# Antibody variants against methylaspartate mutase

The target is methylaspartate mutase from Actinomycetes.

Target sequence: MKRLVLLSSVSSDAHTWNLVYLQLLIEELGHDVVNLGACVPDGLLVESALRHGPDLVVLSTVNGHGYGDGKRVITALRAQQALRNTPVVIGGKLGVAGPLEPERVDELRAAGFDAVFGTDAGAEELRRFIGDLVPTSAGGELVT

Starting antibody Fv, with heavy (HC) and light (LC) chains each numbered sequentially: VH: EVTLKESGPALVKPTQTLTLTCTFSGFSSYLFLISVGWIRQPPGKALEWLANIYFEDDKYYNPSLKNRLTISKDTSKNQVVLTMTNMDPVDTATYYCARVKHPYFDVWGQGTMVTVSS VL: DIQMTQSPSSLSASVGDRVTITCLASEDIDGALAWYQQKPGKAPKLLIYAADDLESGVPSRFSGSGSGTDYTLTISSLQPEDFATYYCQQYIRLPFTFGGGTKVEIK

The predicted pose of the binder on its target:
């Protein structure tokens, strides 16, 4: 099934190369992308998610501040009733000194993330995850 | 809408290993991330969390049950399996599987009663 | 482990009454609190998540409030179908823990 993916960085992250790479990968897999770019304020992200109604929100950051920025932005997204069930994932370099501690992963999940890809292989993990959205997957066809 | 159903033996003898299976189905366009937890409830008592397995395959166990629990998933069968070793009569309870959201439990199975007695 | 203390453990009320159930966490849980309703012989049903957000399909007479360590479930006008036991649960930190439950009986 073709998905609409909202792709964004966090407000403190000015890197764009990871976003361009991810967009091209997602589009190669047959999905549509709305790419908000770098340094996205929380309010813009929330407004864009409400307007576009994406099937998936992907946050990608490589600056090591993904825990703090991620927690703030997911809290803002989940404050919107219309976004309660929208899948939201975060990946990339989320910690400054390496992978996030398990306690911080737990806190990000409790704040509303459906998945946290905080390893050095985040782009590969995300690609595999996106590939599972193919229309022949268990999703709509298992509703019987 | 997702549904979950528990299956496994209703009667287990003390010291035996309990194996419970949670089968999930009914995916929607927004339900491609499945994380599952197990909760039990002894008769007339409160709920007790046992274990979670997340979509990322991260696994967490209630430390009060020491190393008696093992949780795993078989994505080819849409199943999550809980194994609990060294069963005792105090483990007699209704066992539920439930979908983990953020990470409260938004969809529950009907539960299966497990009795541990000689 | 975070201990969740519910009060009262039981109550009786008439149809139409306003019912208030409290849940006290032993540490700040930052609003990561869910409320469940369980009827006899049935699985729990999610009512409230994030302390004050109503789950879809749950009647508007149910509401949640609170912050920090103190949380409240309110039923604004009790109905006969609200006879049940209610549980709170924190989900900020593992292991997840539930309150002891509050049994609501209709007179």
């Amino acid at each position: 099934m073709k998905r609409l993916v909202l792709l964004s960085s966090v407000s403190s992250d000015a890197h764009t190369w990871n976003l361009v790479y991810l967009q091209l990968l997602i589009e190669e897999l047959g999905h549509d992308v709305v790419n908000l770019g770098a340094c996205v304020p929380d309010g813009l992200l929330v407004e864009s998610a409400l307007r576009h109604g994406p099937d998936l929100v992907v946050l990608s950051t490589v600056n090591g501040h993904g825990y703090g920025d991620g927690k703030r932005v997911i809290t803002a997204l989940r404050a919107q009733q219309a976004l309660r069930n929208t899948p939201v994932v975060i990946g990339g370099k989320l910690g400054v000194a390496g992978p996030l501690e398990p306690e911080r992963v737990d806190e990000l999940r409790a704040a509303g993330f459906d998945a946290v890809f905080g390893t050095d292989a985040g782009a590969e993990e995300l690609r595999r995850f996106i590939g599972d959205l193919v229309p022949t997957s268990a999703g709509g066809e298992l509703v019987t | 809408e997702v549904t979950l159903k528990e299956s496994g033996p209703a009667l287990v003898k003390p010291t035996q290993t309990l194996t419970l299976t949670c089968t999930f189905s009914g995916f929607s366009s927004y339900l491609f991330l499945i994380s599952v937890g197990w909760i039990r409830q002894p008769p007339g008592k409160a709920l007790e969390w046992l274990a979670n397995i997340y979509f990322e395959d991260d696994k967490y166990y209630n430390p009060s049950l020491k190393n008696r629990l093992t949780i795993s998933k078989d994505t080819s069968k849409n199943q999550v399996v809980l194994t609990m070793t060294n069963m005792d009569p105090v483990d007699t309870a209704t066992y539920y599987c439930a979908r983990v959201k953020h990470p409260y439990f938004d969809v529950w199975g009907q539960g299966t009663m497990v009795t541990v007695s000689s | 482990d975070i201990q969740m203390t519910q009060s009262p453990s039981s109550l009786s009320a008439s149809v139409g009454d306003r019912v208030t159930i409290t849940c006290l966490a032993s540490e700040d849980i930052d609003g990561a609190l869910a409320w469940y309703q369980q009827k006899p012989g049935k699985a729990p049903k999610l009512l409230i998540y994030a302390a004050d957000d109503l789950e879809s399909g749950v009647p508007s007479r149910f509401s949640g409030s609170g912050s920090g360590t103190d949380y409240t479930l309110t039923i604004s006008s009790l109905q006969p179908e609200d006879f049940a036991t209610y549980y709170c649960q924190q989900y900020i930190r593992l292991p997840f823990t539930f309150g002891g439950g509050t049994k609501v009986e209709i007179k």

All structures and outcomes here come from computation, not from laboratory measurement.

## 1. HC histidine 102 to arginine

HC His102, in CDR-H3, hydrogen-bonds to target Arg78, Asp114 and the Gly112 backbone. With arginine here, the modelled interface deteriorates sharply, and the antibody cannot be placed reliably. The longer, positive side chain may fit poorly beside target Arg78. The starting design remains the parent sequence.

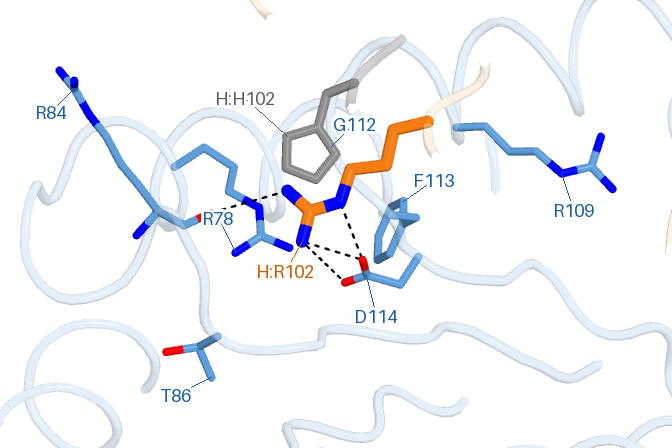
HC histidine 102 (gray) to arginine (orange), with target residues including Arg78, Gly112 and Asp114 in blue. Here and below, any dashes link polar atoms that lie close in one sampled model; a bond that most other predictions lack is treated as absent in the text.

## 2. HC proline 103 to asparagine

The neighbouring HC Pro103 rests against target Ala110. Asparagine is predicted to boost binding and enters the parent sequence.

It hydrogen-bonds to the backbone of target Asp106, and a neutral polar residue may suit this helix surface better than rigid proline. Target Arg84 also changes partners, leaving LC Tyr49 and Glu55 for a salt bridge with LC Asp53, so the benefit need not be purely local.

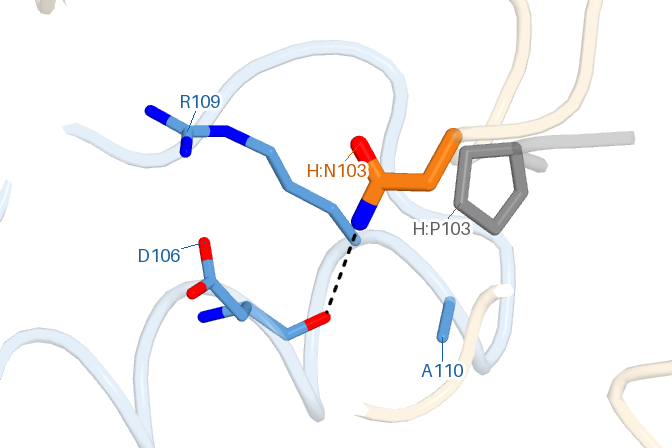
HC proline 103 to asparagine, with target Asp106, Arg109 and Ala110.

## 3. HC tyrosine 30 to serine

In the new parent sequence, HC Tyr30 of CDR-H1 lies against target Pro87 and Asp114. The serine design comes out level in the prediction and is not kept. Serine finds no lasting contact, which suggests that the ring's packing contributes little.

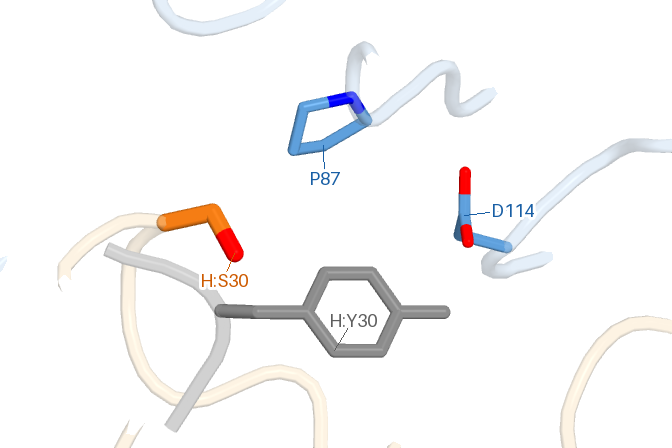
HC tyrosine 30 to serine, with target Pro87 and Asp114.

## 4. LC leucine 94 to serine

LC Leu94, in CDR-L3, sits against target Asp106. With serine, the modelled interface improves greatly, and the replacement is carried forward.

Both the backbone and the hydroxyl of LC Ser94 hydrogen-bond to target Asp106, while HC Tyr60 gains hydrogen bonds to target Asp106 and Arg109. Exchanging a hydrocarbon for a small polar group probably lets the carboxylate settle among more suitable partners.

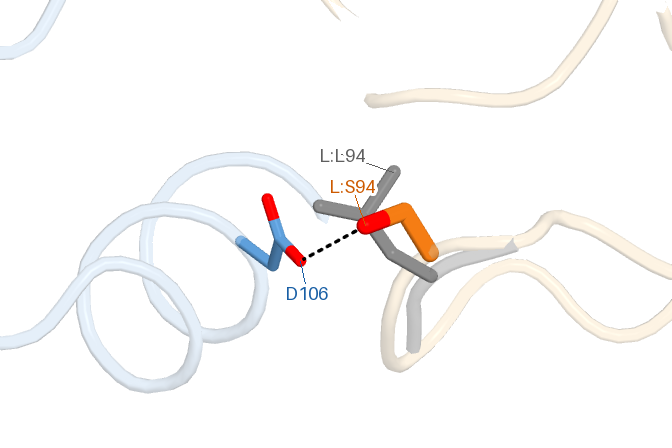
LC leucine 94 to serine, with target Asp106.

## 5. HC leucine 33 to histidine

HC Leu33, in CDR-H1, contacts target Asp114 and Phe129. Histidine leaves predicted binding about the same, and leucine stays. The imidazole meets target Phe129 and hydrogen-bonds to its backbone, but HC Ser29 loses its backbone bond to target Arg3. Either side chain seems able to cover the phenylalanine.

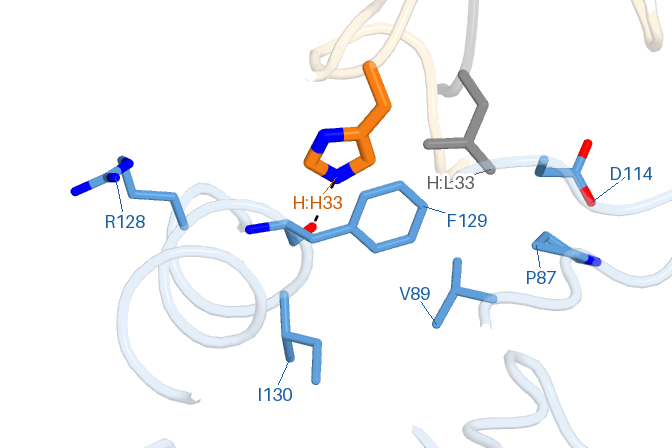
HC leucine 33 to histidine, with target Pro87, Asp114 and Phe129.

## 6. HC aspartate 58 to asparagine

HC Asp58, in CDR-H2, forms a salt bridge with target Arg109. The modelled interface holds steady with asparagine, and the parent sequence stands. The amide only grazes the arginine, and HC Glu56 loses its bond to the target Val116 backbone. The bridge may be dispensable because HC Glu56 also pairs with that arginine.

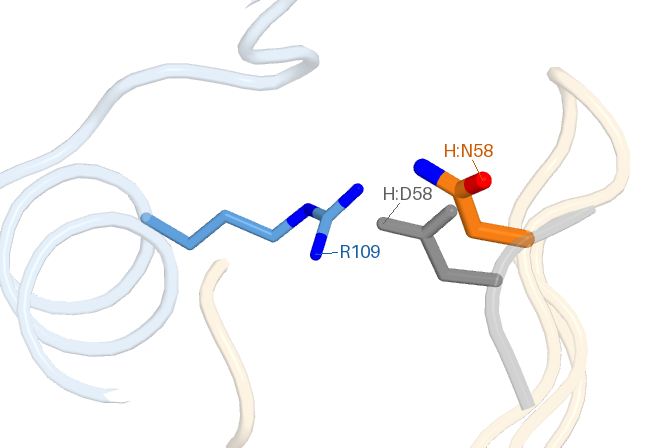
HC aspartate 58 to asparagine, with target Arg109.

## 7. LC phenylalanine 96 to leucine

LC Phe96, in CDR-L3, just brushes target Asp106. The leucine design ties with the parent sequence in the prediction and is set aside. Leucine makes no persistent contact. HC Tyr60 trades its bonds with target Asp106 and Arg109 for the target Pro102 backbone, and HC Asn103 loses its hydrogen bond. This polar network apparently has comparable alternative arrangements.

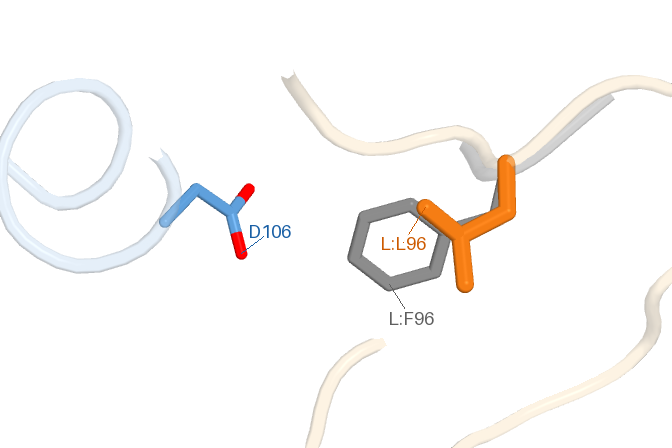
LC phenylalanine 96 to leucine, with target Asp106.

## 8. HC tyrosine 30 to lysine

HC Tyr30 now makes only glancing contact with target Met1, Arg3, Asp55 and Pro87. Lysine is predicted neither to boost nor to diminish binding, so tyrosine remains. Like serine, lysine has no stable partner, consistent with a peripheral position.

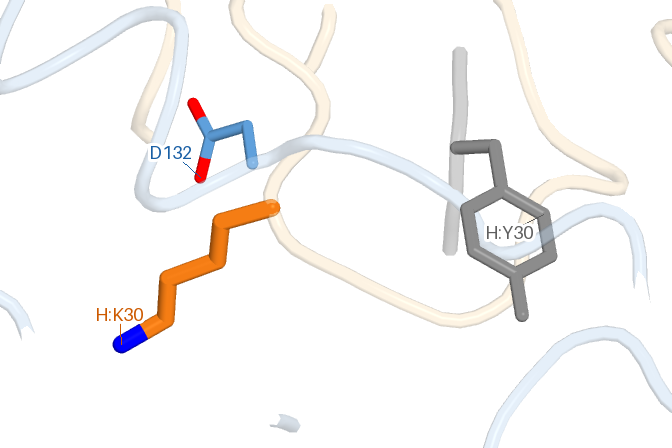
HC tyrosine 30 to lysine, with target Asp132 and the parent antibody overlaid on the new pose.

## 9. HC asparagine 103 to serine

HC Asn103 hydrogen-bonds to the target Asp106 backbone. Serine comes out even in the prediction and is not adopted. It lightly touches target Arg109, while the bonds from HC Ser29 to target Arg3 and from the LC Ser94 side chain to target Asp106 disappear. Asparagine's advantage over proline may therefore owe more to polarity or backbone freedom than to its particular hydrogen bond.

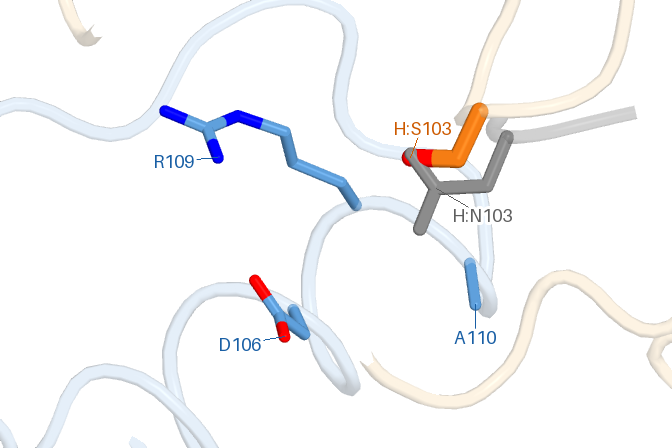
HC asparagine 103 to serine, with target Asp106, Arg109 and Ala110.

## 10. HC asparagine 103 to aspartate

This replacement puts a carboxylate in place of the amide that bonds to the target Asp106 backbone. The design comes out far behind in the prediction, and asparagine is retained.

HC Asp103 contacts target Arg109 but lies close to the negative target Asp106, and the antibody shifts position. Since aspartate resembles asparagine in shape and neutral serine is tolerated, charge repulsion is the likely cause.

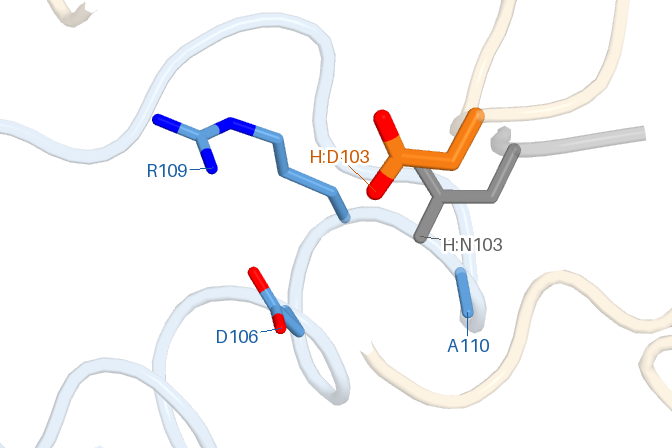
HC asparagine 103 to aspartate, with target Asp106, Arg109 and Ala110.

## 11. HC serine 29 to methionine

HC Ser29, in CDR-H1, hydrogen-bonds through its backbone to target Arg3. Predicted binding is essentially unchanged with methionine, which is not carried forward. The hydrogen bond gives way to packing against target Arg3, Leu56 and Pro87, perhaps an even exchange.

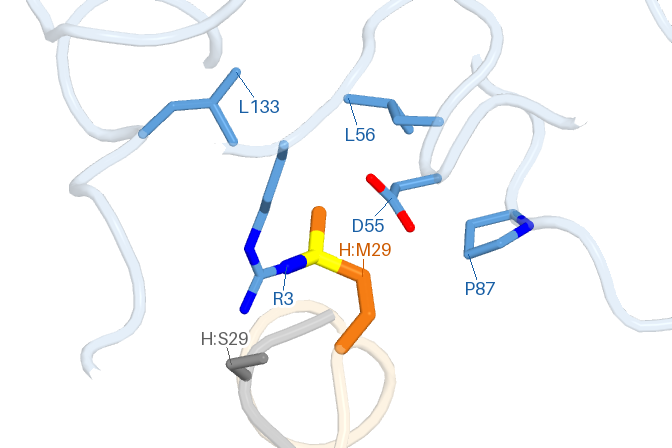
HC serine 29 to methionine, with target Arg3, Leu56 and Pro87 and the parent antibody overlaid on the new pose.

## 12. LC isoleucine 92 to valine

LC Ile92, in CDR-L3, leans on target Glu107. With valine the modelled interface neither improves nor deteriorates, so isoleucine stays. The shorter side chain only skims target Asp106, Glu107 and Ala110, but LC Arg93 gains packing against that glutamate and may compensate.

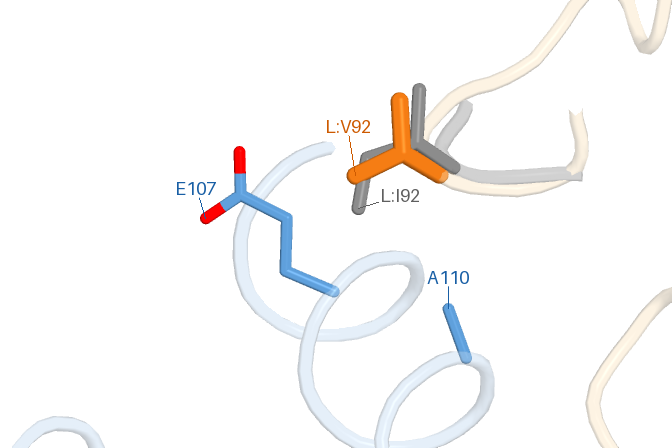
LC isoleucine 92 to valine, with target Glu107 and Ala110.

## 13. HC phenylalanine 32 to valine and LC aspartate 53 to isoleucine

In the parent sequence, HC Phe32 of CDR-H1 has no consistent target contact, and LC Asp53 of CDR-L2 forms a salt bridge with target Arg84. The combined design comes out ahead in the prediction, and both replacements are kept.

HC Val32 makes backbone-to-backbone hydrogen bonds with target Glu141 and Val143 and rests against target Leu142. HC Leu31 and Thr75 gain contacts with target Pro87 and Thr144, respectively, while LC Ile53 lies against target Arg84. Valine favors an extended backbone and may help pair the loop with the target's C-terminal tail. Neither replacement is tested alone, so the gain cannot be assigned to either.

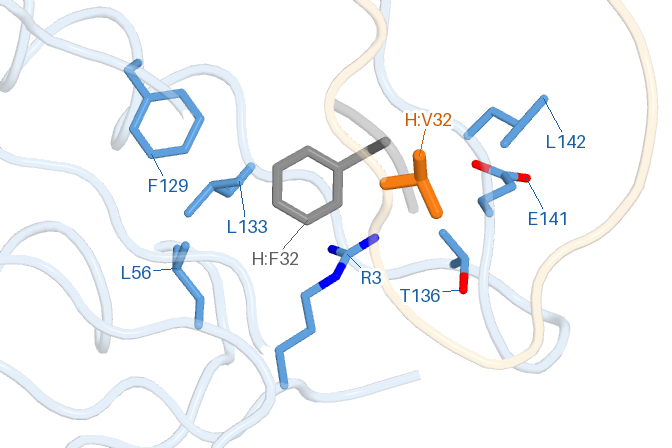
HC phenylalanine 32 to valine, with target Phe129, Leu133, Glu141 and Leu142.

## 14. LC arginine 93 to histidine

LC Arg93, in CDR-L3, touches target Glu103 and forms a salt bridge with target Glu107. Histidine makes no appreciable difference to predicted binding, and arginine remains. The ring contacts both glutamates and hydrogen-bonds to target Glu107, although LC Ser94 loses its side-chain bond to target Asp106. A hydrogen-bonding partner appears sufficient here.

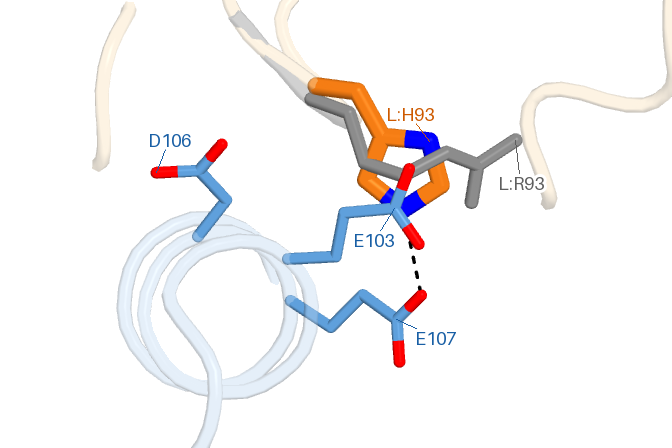
LC arginine 93 to histidine, with target Glu103, Asp106 and Glu107.

## The resulting antibody

Design 13 is the best overall and comes out far ahead of the start in the prediction, with a confidently modelled interface. It carries HC Val32, HC Asn103, LC Ile53 and LC Ser94.

Final sequence: VH: EVTLKESGPALVKPTQTLTLTCTFSGFSSYLVLISVGWIRQPPGKALEWLANIYFEDDKYYNPSLKNRLTISKDTSKNQVVLTMTNMDPVDTATYYCARVKHNYFDVWGQGTMVTVSS VL: DIQMTQSPSSLSASVGDRVTITCLASEDIDGALAWYQQKPGKAPKLLIYAADILESGVPSRFSGSGSGTDYTLTISSLQPEDFATYYCQQYIRSPFTFGGGTKVEIK

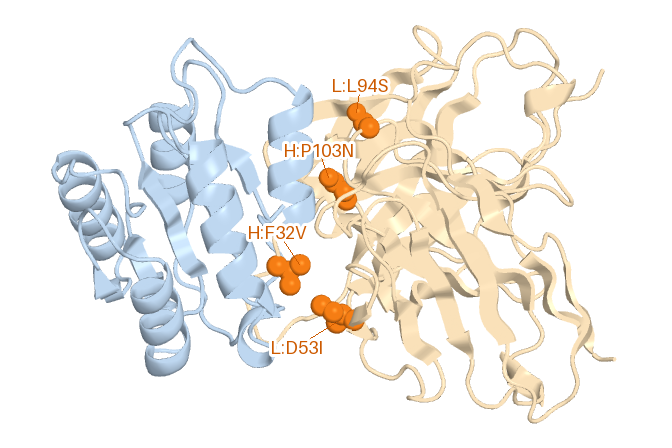
The final complex, with the target pale blue, the antibody pale orange and side chains that differ from the start as orange spheres.

## What the predictions favor

Around target Asp106, the predictions favor small, neutral, polar side chains: serine at LC 94, and asparagine or serine at HC 103. HC Tyr60 joins this network, whose individual hydrogen bonds seem expendable. Nearby, HC Glu56 and Asp58 pair with target Arg109, although the charge at HC 58 appears optional. Histidine is preferred over arginine at HC 102, facing target Gly112 and Asp114.

Hydrophobic residues at HC 31 to 34 and HC 55 cover target Pro87, Phe129 and the tail, which also pairs with the CDR-H1 backbone. Valine at HC 32 is favored in combination with isoleucine at LC 53. HC 29, 30 and 33 and LC 92, 93 and 96 tolerate the replacements tried, without predicted gain.

The choices to avoid are arginine at HC 102 and a negative charge at HC 103. Proline at HC 103 and leucine at LC 94 are also predicted to serve this target less well than their neutral polar alternatives.